# Fitting a minibinder to the strand and helices of Rpo4

The binder covers a surface of Rpo4 made of a short, exposed strand and the helices beside it, where aliphatic and aromatic side chains lie among charged ones. Rpo4 is a subunit of DNA-directed RNA polymerase, here from an archaeon of the TACK group, and the sequence may represent one domain of it.

Target sequence: MMDLAERGPQNRRALTLAEVKALVFDRWSSSVESLTLDQRRLLIYLSKFTKVSDPKRAREAVEELMNRFKLKEEHAVMIVNILPEDEEELRAYLFKDYPLLSQQDYKEMLNLLKSLRE

Starting binder, 92 residues: QSLPKRLAKLRLNPPGSPPPDPLYVYIDEGGNFYLAENDEAEGEVIYYDEEEEEEEEEEEEEEDAAAAAVSFAALLDRAYRLQARRHRRYAQ

Folding the sequences together gives this model.
Amino acid sequence: MMDLAERGPQNRRALTLAEVKALVFDRWSSSVESLTLDQRRLLIYLSKFTKVSDPKRAREAVEELMNRFKLKEEHAVMIVNILPEDEEELRAYLFKDYPLLSQQDYKEMLNLLKSLRE
Amino acid sequence: QSLPKRLAKLRLNPPGSPPPDPLYVYIDEGGNFYLAENDEAEGEVIYYDEEEEEEEEEEEEEEDAAAAAVSFAALLDRAYRLQARRHRRYAQ
């Protein structure tokens, strides 16, 4: 007895770039010459913009952002993927959905994010 | 009805591989990536081989304002441009 509403986006897990990169690296490392154009473009994108190397640490940061600041998973993942370095950028991503976050919340988020960089 | 989230999917298995479990990644207009837990779960991309069932309705509702822009390549290029602007701003 499944509800039709449960088959929406909730069945999809938002992934950090570190997690996507780990998945594709494991699968594509022996087949690079046979990849499609879109697969190659994704590989290039991940190689250039993945800033957190450890997918487990990236996921832990997502969970901490969700627990400490009440971010939805999609937004926490977005922040970890972008890894903003200043409050102005971080606030630009979050203020529409999270107007109650204080400036000190943003500073604490930035400290968390700085710990994810190598 | 809720606002539909535009997603495009990309197969993660290399072409020609006989994978035990096919795996797909999805990208949305914001450059976020998602993984479905089951390939046979619903979703327009999961049922590309059954396109007749959904494409019949999809073609009738097809919106042409930016219809060609909702491909995986287009969404990835959009994400790339956004990240490139951010990266240039913070590169040292």
């Amino acid at each position: 007895m499944m509800d039709l509403a449960e088959r929406g986006p909730q069945n999809r897990r938002a992934l950090t770039l570190a997690e996507v990169k780990a998945l594709v690296f494991d699968r594509w490392s022996s087949s690079v010459e046979s990849l499609t154009l879109d697969q190659r473009r994704l590989l290039i994108y991940l190689s250039k913009f993945t800033k957190v190397s450890d997918p487990k640490r990236a996921r832990e940061a997502v969970e901490e952002l969700m627990n400490r600041f009440k971010l939805k998973e999609e937004h926490a993942v977005m922040i970890v993927n972008i890894l903003p370095e200043d409050e102005e950028e971080l606030r630009a991503y979050l203020f529409k959905d999270y107007p109650l976050l204080s400036q000190q919340d943003y500073k604490e988020m930035l400290n968390l994010l700085k710990s994810l960089r190598e | 009805q809720s606002l539909p989230k535009r997603l495009a999917k990309l197969r993660l298995n290399p072409p020609g591989s006989p994978p035990p479990d096919p795996l797909y990644v999805y990208i949305d207009e914001g450059g976020n990536f998602y993984l479905a837990e089951n390939d046979e779960a619903e979703g327009e991309v999961i049922y590309y081989d059954e396109e007749e069932e959904e494409e019949e309705e999809e073609e009738e509702e097809e919106e042409d304002a930016a219809a060609a822009a909702v491909s995986f390549a287009a969404l990835l290029d959009r994400a790339y441009r956004l990240q490139a602007r951010r990266h240039r701003r913070y590169a040292q």

The binder meets this surface with a strand around positions 32 to 36, an earlier strand and loop around positions 7 to 15, and a helix near its C terminus. Every structure and every effect on binding described here comes from computation, with no experiment behind it. Each step applies its edits to the working design, the best so far, and is judged against it. Edits always refer to the binder, and residues of Rpo4 are marked as the target's.

## The loop and the paired strand

Step 1, L12W + P15H + A73H + R86Y, gives a large predicted loss. W12 lies against target R27 and W28 but lacks the backbone hydrogen bond that L12 makes to W28. H15 gives up the proline's packing on target S34 and L35, and Y86 loses the arginine's hydrogen bond to target Y93. H73 gains a hydrogen bond to target R41, but the binder as a whole shifts. The altered loop may no longer sit properly, although four simultaneous edits leave the cause open.

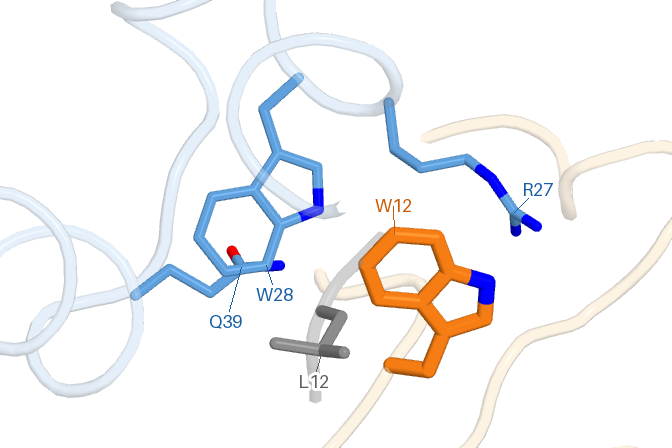
L12W near target R27, W28 and Q39, with the old binder laid onto the new pose; the old side chain is gray, the new one orange and the target's residues blue. Here and below, any dashes link polar atoms that lie close in one sampled model; some don't hold up in repeat predictions, and the text doesn't count them.

With A36I + E44A in step 2, predicted affinity increases. A36, on the strand that pairs with the target, only grazes target N11 and R12, whereas I36 packs against R12. Isoleucine favors strands and can cover the hydrocarbon stem of an arginine, a plausible source of the gain. Position 44 has no steady target contact before or after, but its contribution cannot be separated. Both edits enter the working design.

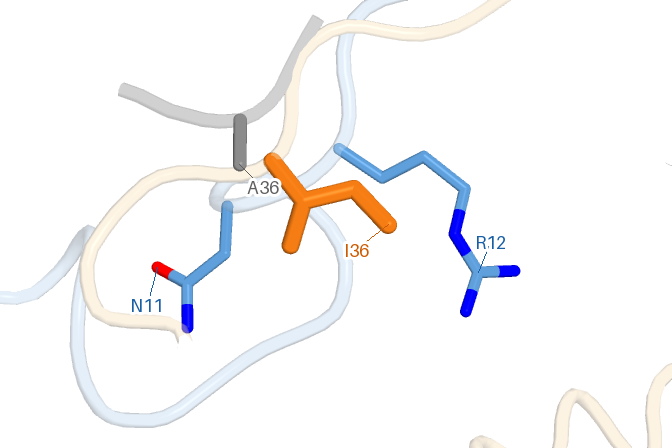
A36I beside target N11 and R12.

Step 3 tries L12Y + Y34V, and the binder is far less likely to bind, by the model. No reliable bound structure emerges. In the working design, Y34 spreads over target R12, R13 and A14, while the backbone of L12 hydrogen bonds to target W28. Valine probably cannot cover the surface that a ring does, though the loop edit could be equally responsible.

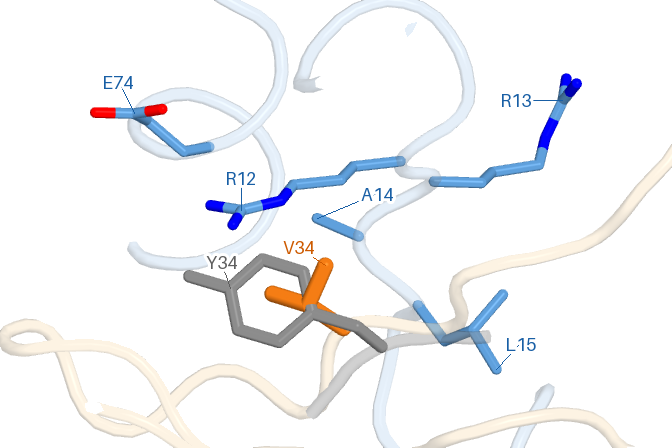
Y34V with target R12, R13, A14, L15 and E74.

F33Y + L35F, in step 4, also brings a large predicted loss, and the binder's position becomes uncertain. Both original residues make backbone hydrogen bonds with the target strand, F33 to L15 and L35 to R13. F33 also fits among target L17, V20, L42 and Y45, and L35 rests on target L15 and L23. A hydroxyl in the first hydrophobic site, or a bulky ring in the second, could pry the strands apart.

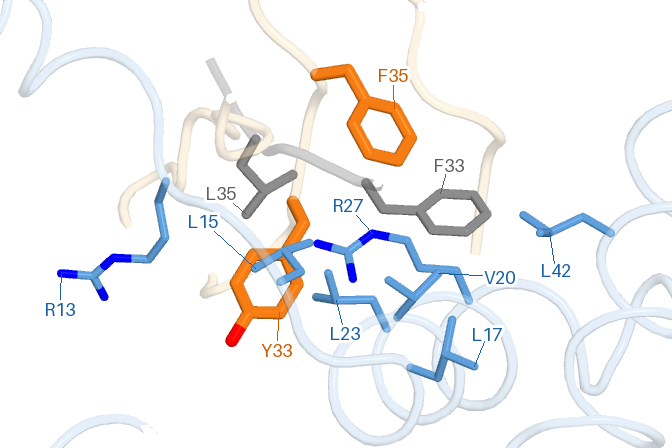
F33Y + L35F laid onto the earlier design's pose, among target R13, L15, L17, V20, L23 and L42.

## The helix face and the borders of the strand

Predicted affinity decreases in step 5, P15F + L76W. F15 touches target T36 in place of the proline's partners, S34 and L35. On the binder's helix, W76 reaches the same target residues as leucine: R41, L42 and Y45. However, binder A79 loses its contact with target Y45, and binder K5 its salt bridge to target E74. The larger ring may hold the helix away from the surface without finding new partners.

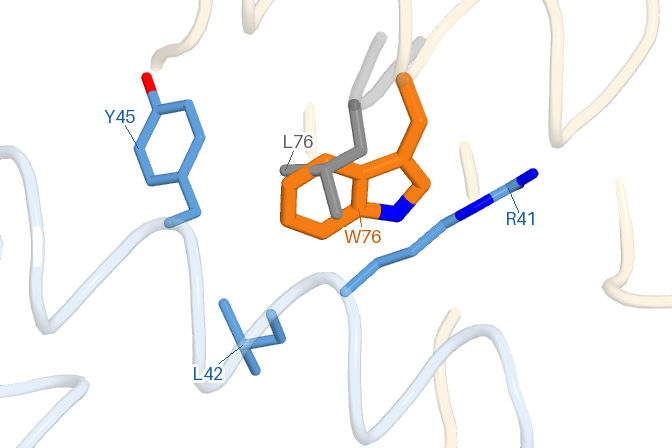
L76W against target R41, L42 and Y45.

Step 6, N13D + N32Q, yields a predicted gain. D13 keeps the loop's backbone hydrogen bond to target Q39 and adds a salt bridge to target R27. On the paired strand, N32 hydrogen bonds to target E74; the longer Q32 bonds to that residue's backbone and also packs on target M78. A complementary charge and a longer reach could each help. The working design takes up both edits.

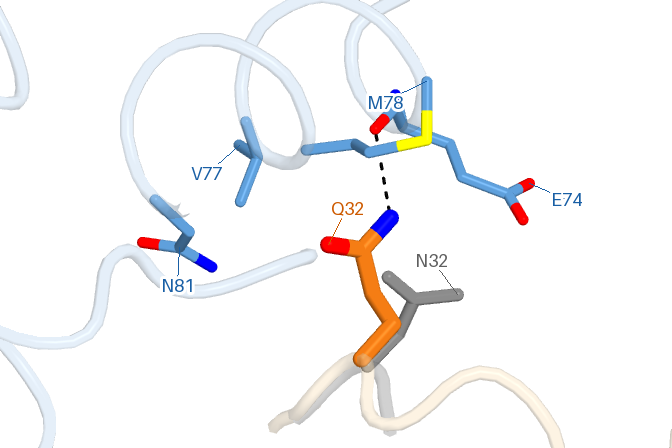
N32Q near target E74, V77, M78 and N81.

R11K + Y34F leaves predicted affinity essentially unchanged in step 7. K11 retains the hydrogen bond to target Q39, which uses the binder's backbone. F34 cannot make the tyrosine's hydrogen bond to target E74, but it packs there and still covers target R12, R13 and A14. The ring therefore seems to matter more than its hydroxyl. The working design keeps R11 and Y34.

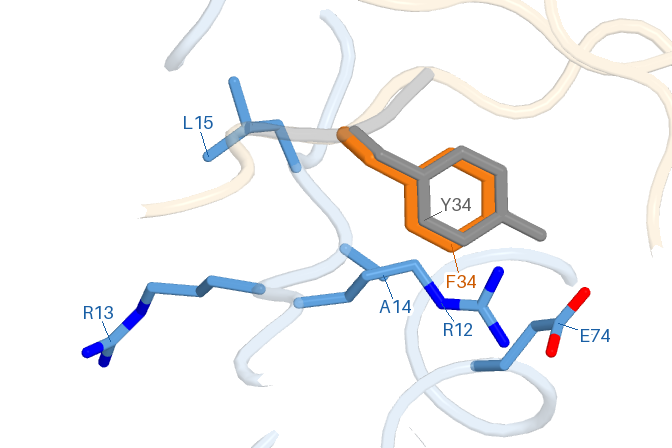
Y34F over target R12, R13, A14 and E74.

After L10K + P22E + A41V + E42Y in step 8, the binder is less likely to bind, by the model. L10 packs on target D38, Q39 and L42, but K10 only brushes that area, despite the nearby aspartate. The backbone hydrogen bonds from binder R11 and D13 to target Q39 also disappear. The other edited positions have little or no target contact, which suggests that leucine helps seat this stretch of chain.

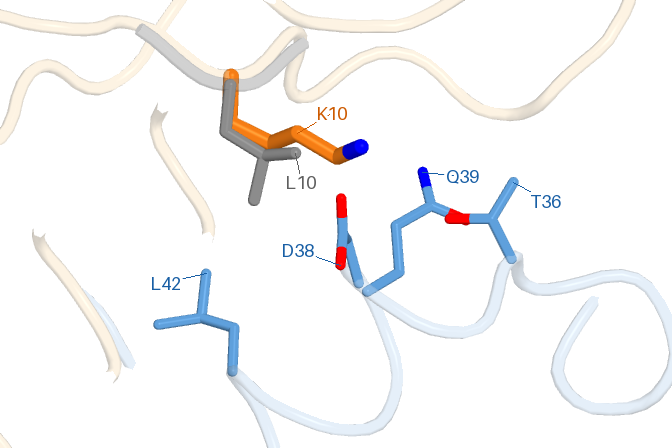
L10K near target T36, D38, Q39 and L42.

Step 9 combines P14Q + L35V + R86I + R89T for a predicted loss. Q14 gains hydrogen bonds to target S31 and the backbone of target R27, but binder D13 loses its salt bridge. V35 preserves the strand pairing yet falls short of target L23. On the helix, I86 gives up the hydrogen bond to target Y93, and T89 the salt bridges to target D86 and E89. These scattered losses apparently outweigh the new bonds.

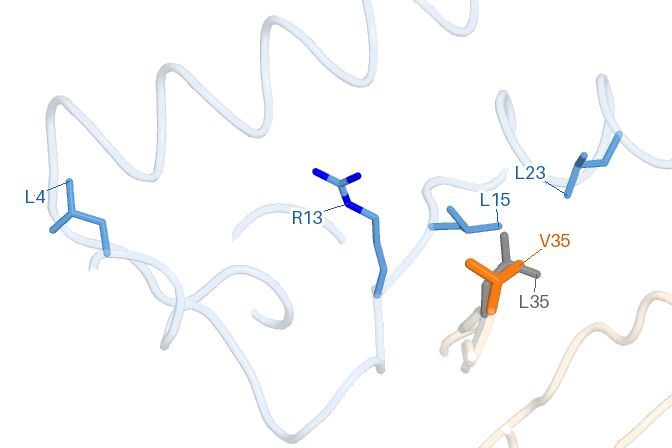
L35V with target R13, L15 and L23.

In step 10, L10Q + Q83L lowers predicted affinity. Like lysine before it, Q10 makes only glancing contact and no longer packs on target L42. L83 still lies on target Y45 and F49 but cannot form the glutamine's hydrogen bond to Y45, and binder R86 loses its bond to target Y93. The result is consistent with a hydrophobic preference at position 10 and a use for a polar tip at 83.

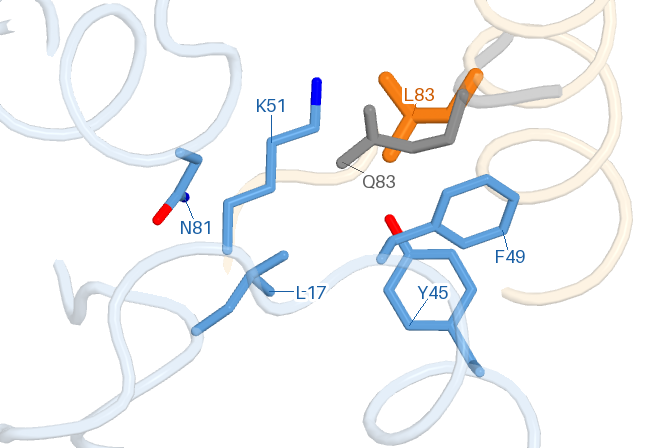
Q83L beside target Y45, F49, K51 and N81.

Step 11, L12N + P14E + Y34I + R89T, makes the binder much less likely to bind, by the model, which cannot place it with confidence. The edits replace L12 and P14, which lie against target L23, W28 and S31, along with the ring over the target strand and the arginine paired with target D86 and E89. As in step 3, positions 12 and 34 change together, so their effects remain entangled.

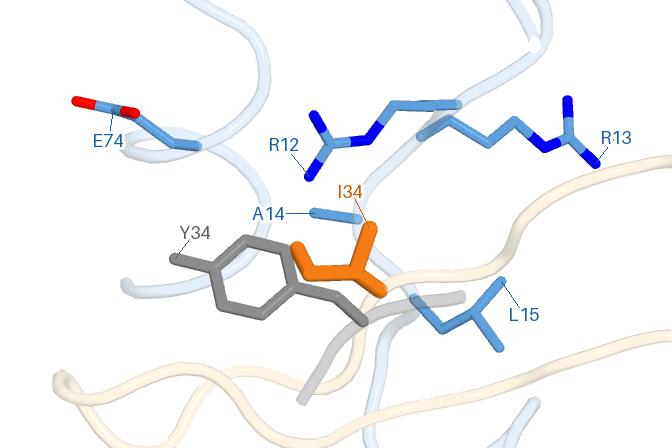
Y34I with target R12, R13, A14, L15 and E74.

## Around target Y45

A large predicted loss follows L10R + E42T + L76M + Y80I in step 12. Y80 spans target Y45, K48 and F49 and hydrogen bonds to K48, whereas I80 reaches only Y45. M76 loses target R41, and R10 keeps only target Q39 among the leucine's partners. T42, like the glutamate, has no steady contact. The binder shifts, plausibly because packing thins on its helix and its first strand at once.

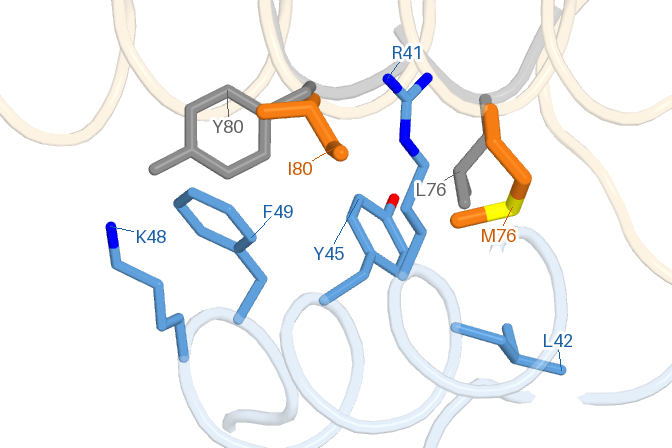
Y80I + L76M facing target R41, L42, Y45, K48 and F49.

Predicted affinity falls sharply with S2A + L76Q in step 13, and no dependable complex is found. S2 has no steady target contact, so suspicion falls on position 76. Leucine there nestles against target L42, Y45 and the stem of R41. Burying a polar amide in that setting would probably be costly.

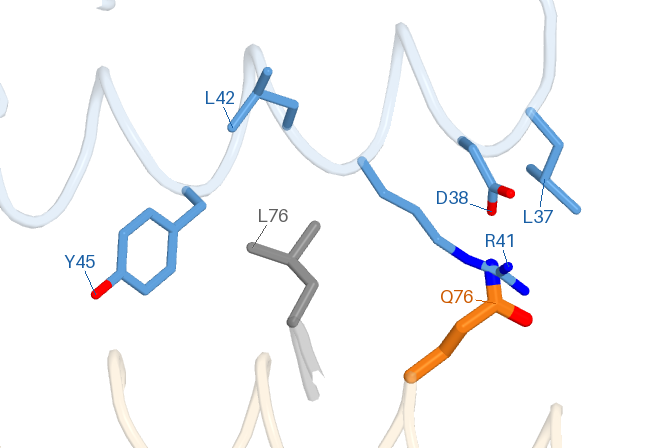
L76Q laid onto the earlier design's pose, near target D38, R41, L42 and Y45.

Step 14, K5Y + Y80W, produces no clear predicted gain or loss. W80 keeps the packing on target Y45, K48 and F49 and extends it to I44, while losing the hydrogen bond to K48. Y5 still rests on target R12 but cannot form the lysine's salt bridge to target E74. The changes may cancel, or each may matter little. Neither is kept at this step.

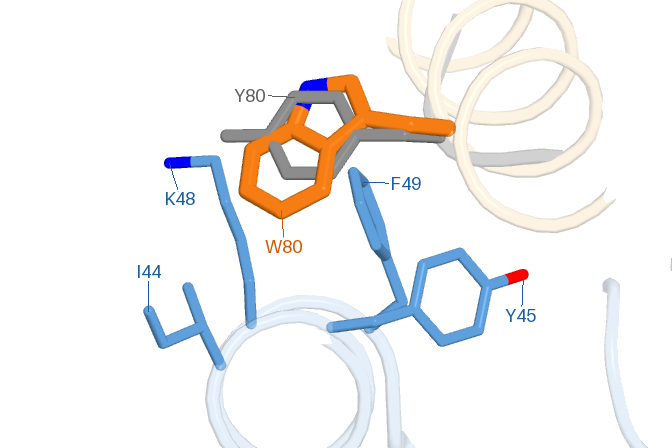
Y80W against target I44, Y45, K48 and F49.

With K5E + A73G + Y80W + Q83E in step 15, the binder is more likely to bind, by the model. E5 trades the salt bridge with target E74 for one with target R12. E83 stays on target Y45 and F49, replacing a hydrogen bond to Y45 with a salt bridge to target K51. W80 again reaches target I44, and G73, like alanine, hardly meets the target. Since W80 brings no net gain in step 14, the new charge pairs are an attractive explanation, though neither is tested alone. All four edits join the working design.

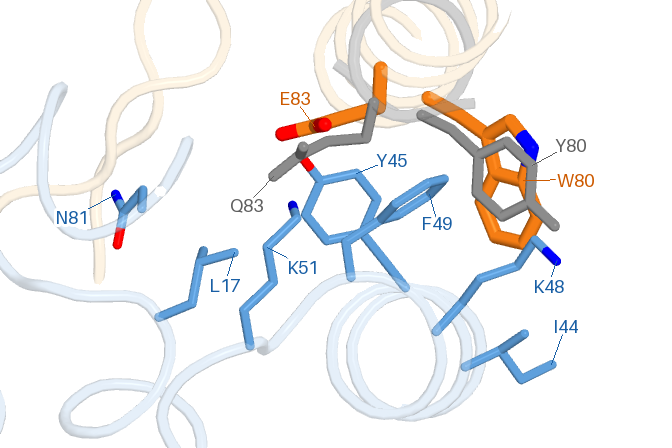
Y80W + Q83E with target I44, Y45, K48, F49 and K51.

## The outer loops and the strand pairing

For E51D + A91L, step 16, predicted affinity stays about level. Neither position has a steady target contact before or after, and binder Y90 loses its packing on target E89 at no evident cost. Little change is expected from edits away from the interface, and the working design stays as it is.

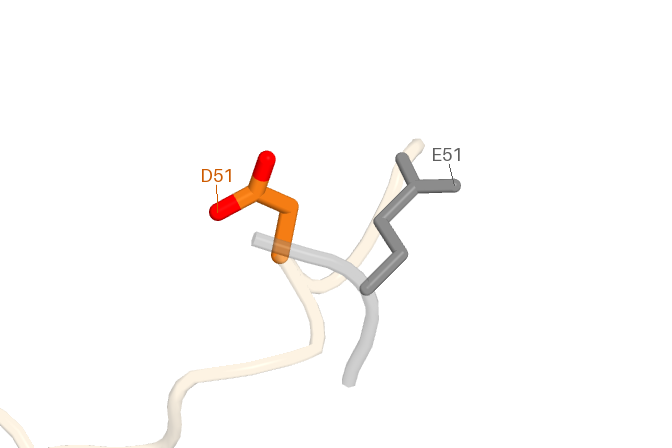
E51D, with the old binder laid onto the new pose and no target residue close enough to be drawn.

Step 17, L23E + F33I + L35I + E83R, results in a predicted loss. The backbone pairing survives, but I33 packs only on target V20, giving up L17, L42 and Y45, and I35 misses target L23. E23 forms a salt bridge with target R27 while binder D13 loses its own, an exchange with no obvious benefit. R83 bonds to the backbone of target N81 but forfeits the salt bridge to target K51. Strand hydrogen bonds seem unable to make up for poorer side-chain fit.

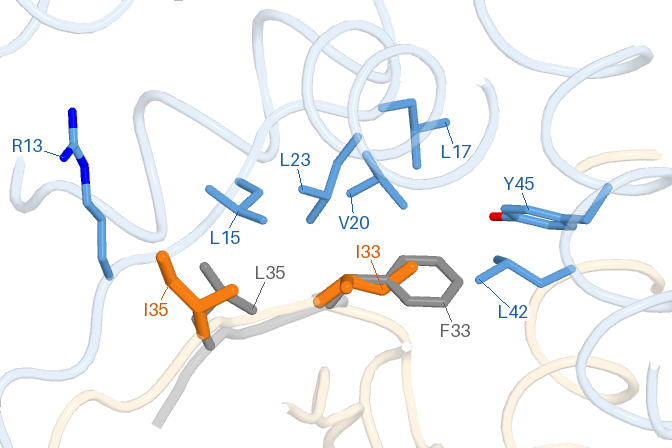
F33I + L35I among target R13, L15, L17, V20, L23, L42 and Y45.

L12Y + P15D + L23F + E52D causes a steep drop in predicted affinity in step 18. Y12 and D15 have no steady target contact, so the loop's hold on target W28, S34 and L35 is gone. F23 moves from target R27 to target L23, while position 52 stays clear of the interface. The binder shifts, and its L10 leaves target D38 and Q39. As in step 1, changing positions 12 and 15 together appears to unseat the loop.

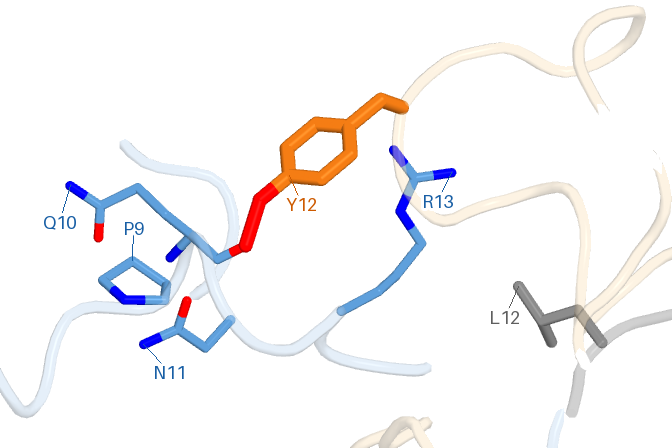
L12Y, with the old binder laid onto the new pose, near target P9, Q10, N11 and R13.

Step 19, P22A + E37D, gives a large predicted loss. Position 22 has no steady target contact in either form. E37 pairs backbone to backbone with target N11, but D37 only grazes it, and binder N38 and E42 lose their hydrogen bonds to N11 too. Aspartate is a poorer strand former than glutamate and may fray this end of the pairing, while losing proline may loosen a loop. The contacts alone do not explain so large an effect, and both edits are dropped.

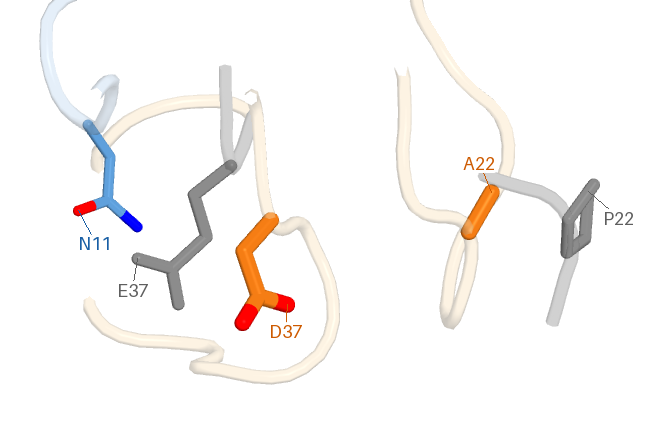
E37D + P22A, with target N11.

## The whole interface

The best design is the one from step 15, carrying K5E + N13D + N32Q + A36I + E44A + A73G + Y80W + Q83E. Its complex is modelled with confidence, and it is far more likely to bind, by the model, than the starting design.

Final binder sequence: QSLPERLAKLRLDPPGSPPPDPLYVYIDEGGQFYLIENDEAEGAVIYYDEEEEEEEEEEEEEEDAAAAAVSFGALLDRAWRLEARRHRRYAQ

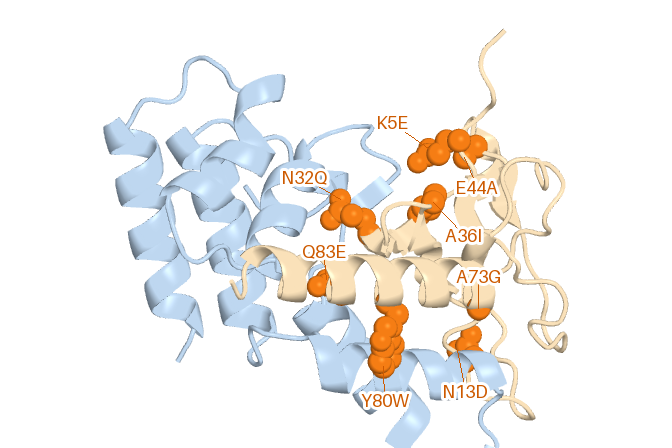
The whole final complex, with the target pale blue, the binder pale orange and the side chains that differ from the start as orange spheres.

The predictions favor a binder strand that pairs with target N11, R13 and L15. On that strand they favor phenylalanine at 33 for the hydrophobic pocket, leucine at 35 to reach target L23, and an aromatic ring at 34, with or without a hydroxyl. Q32, I36 and E37 suit its ends. On the helix, they favor leucine at 76 and tyrosine or tryptophan at 80, both against target Y45. L10, L12 and the prolines at 14 and 15 appear to seat the first strand and its loop.

Around this core, the predictions favor acidic side chains at binder positions 5, 13 and 83, facing target R12, R27 and K51. They disfavor designs with polar residues at 10 or 76, beta-branched residues at 33 to 35, extra bulk in the snug sites at 33, 35 and 76, or a remodelled loop at 12 to 15. Because every step combines edits, these preferences are inferences, strongest where several variants point the same way.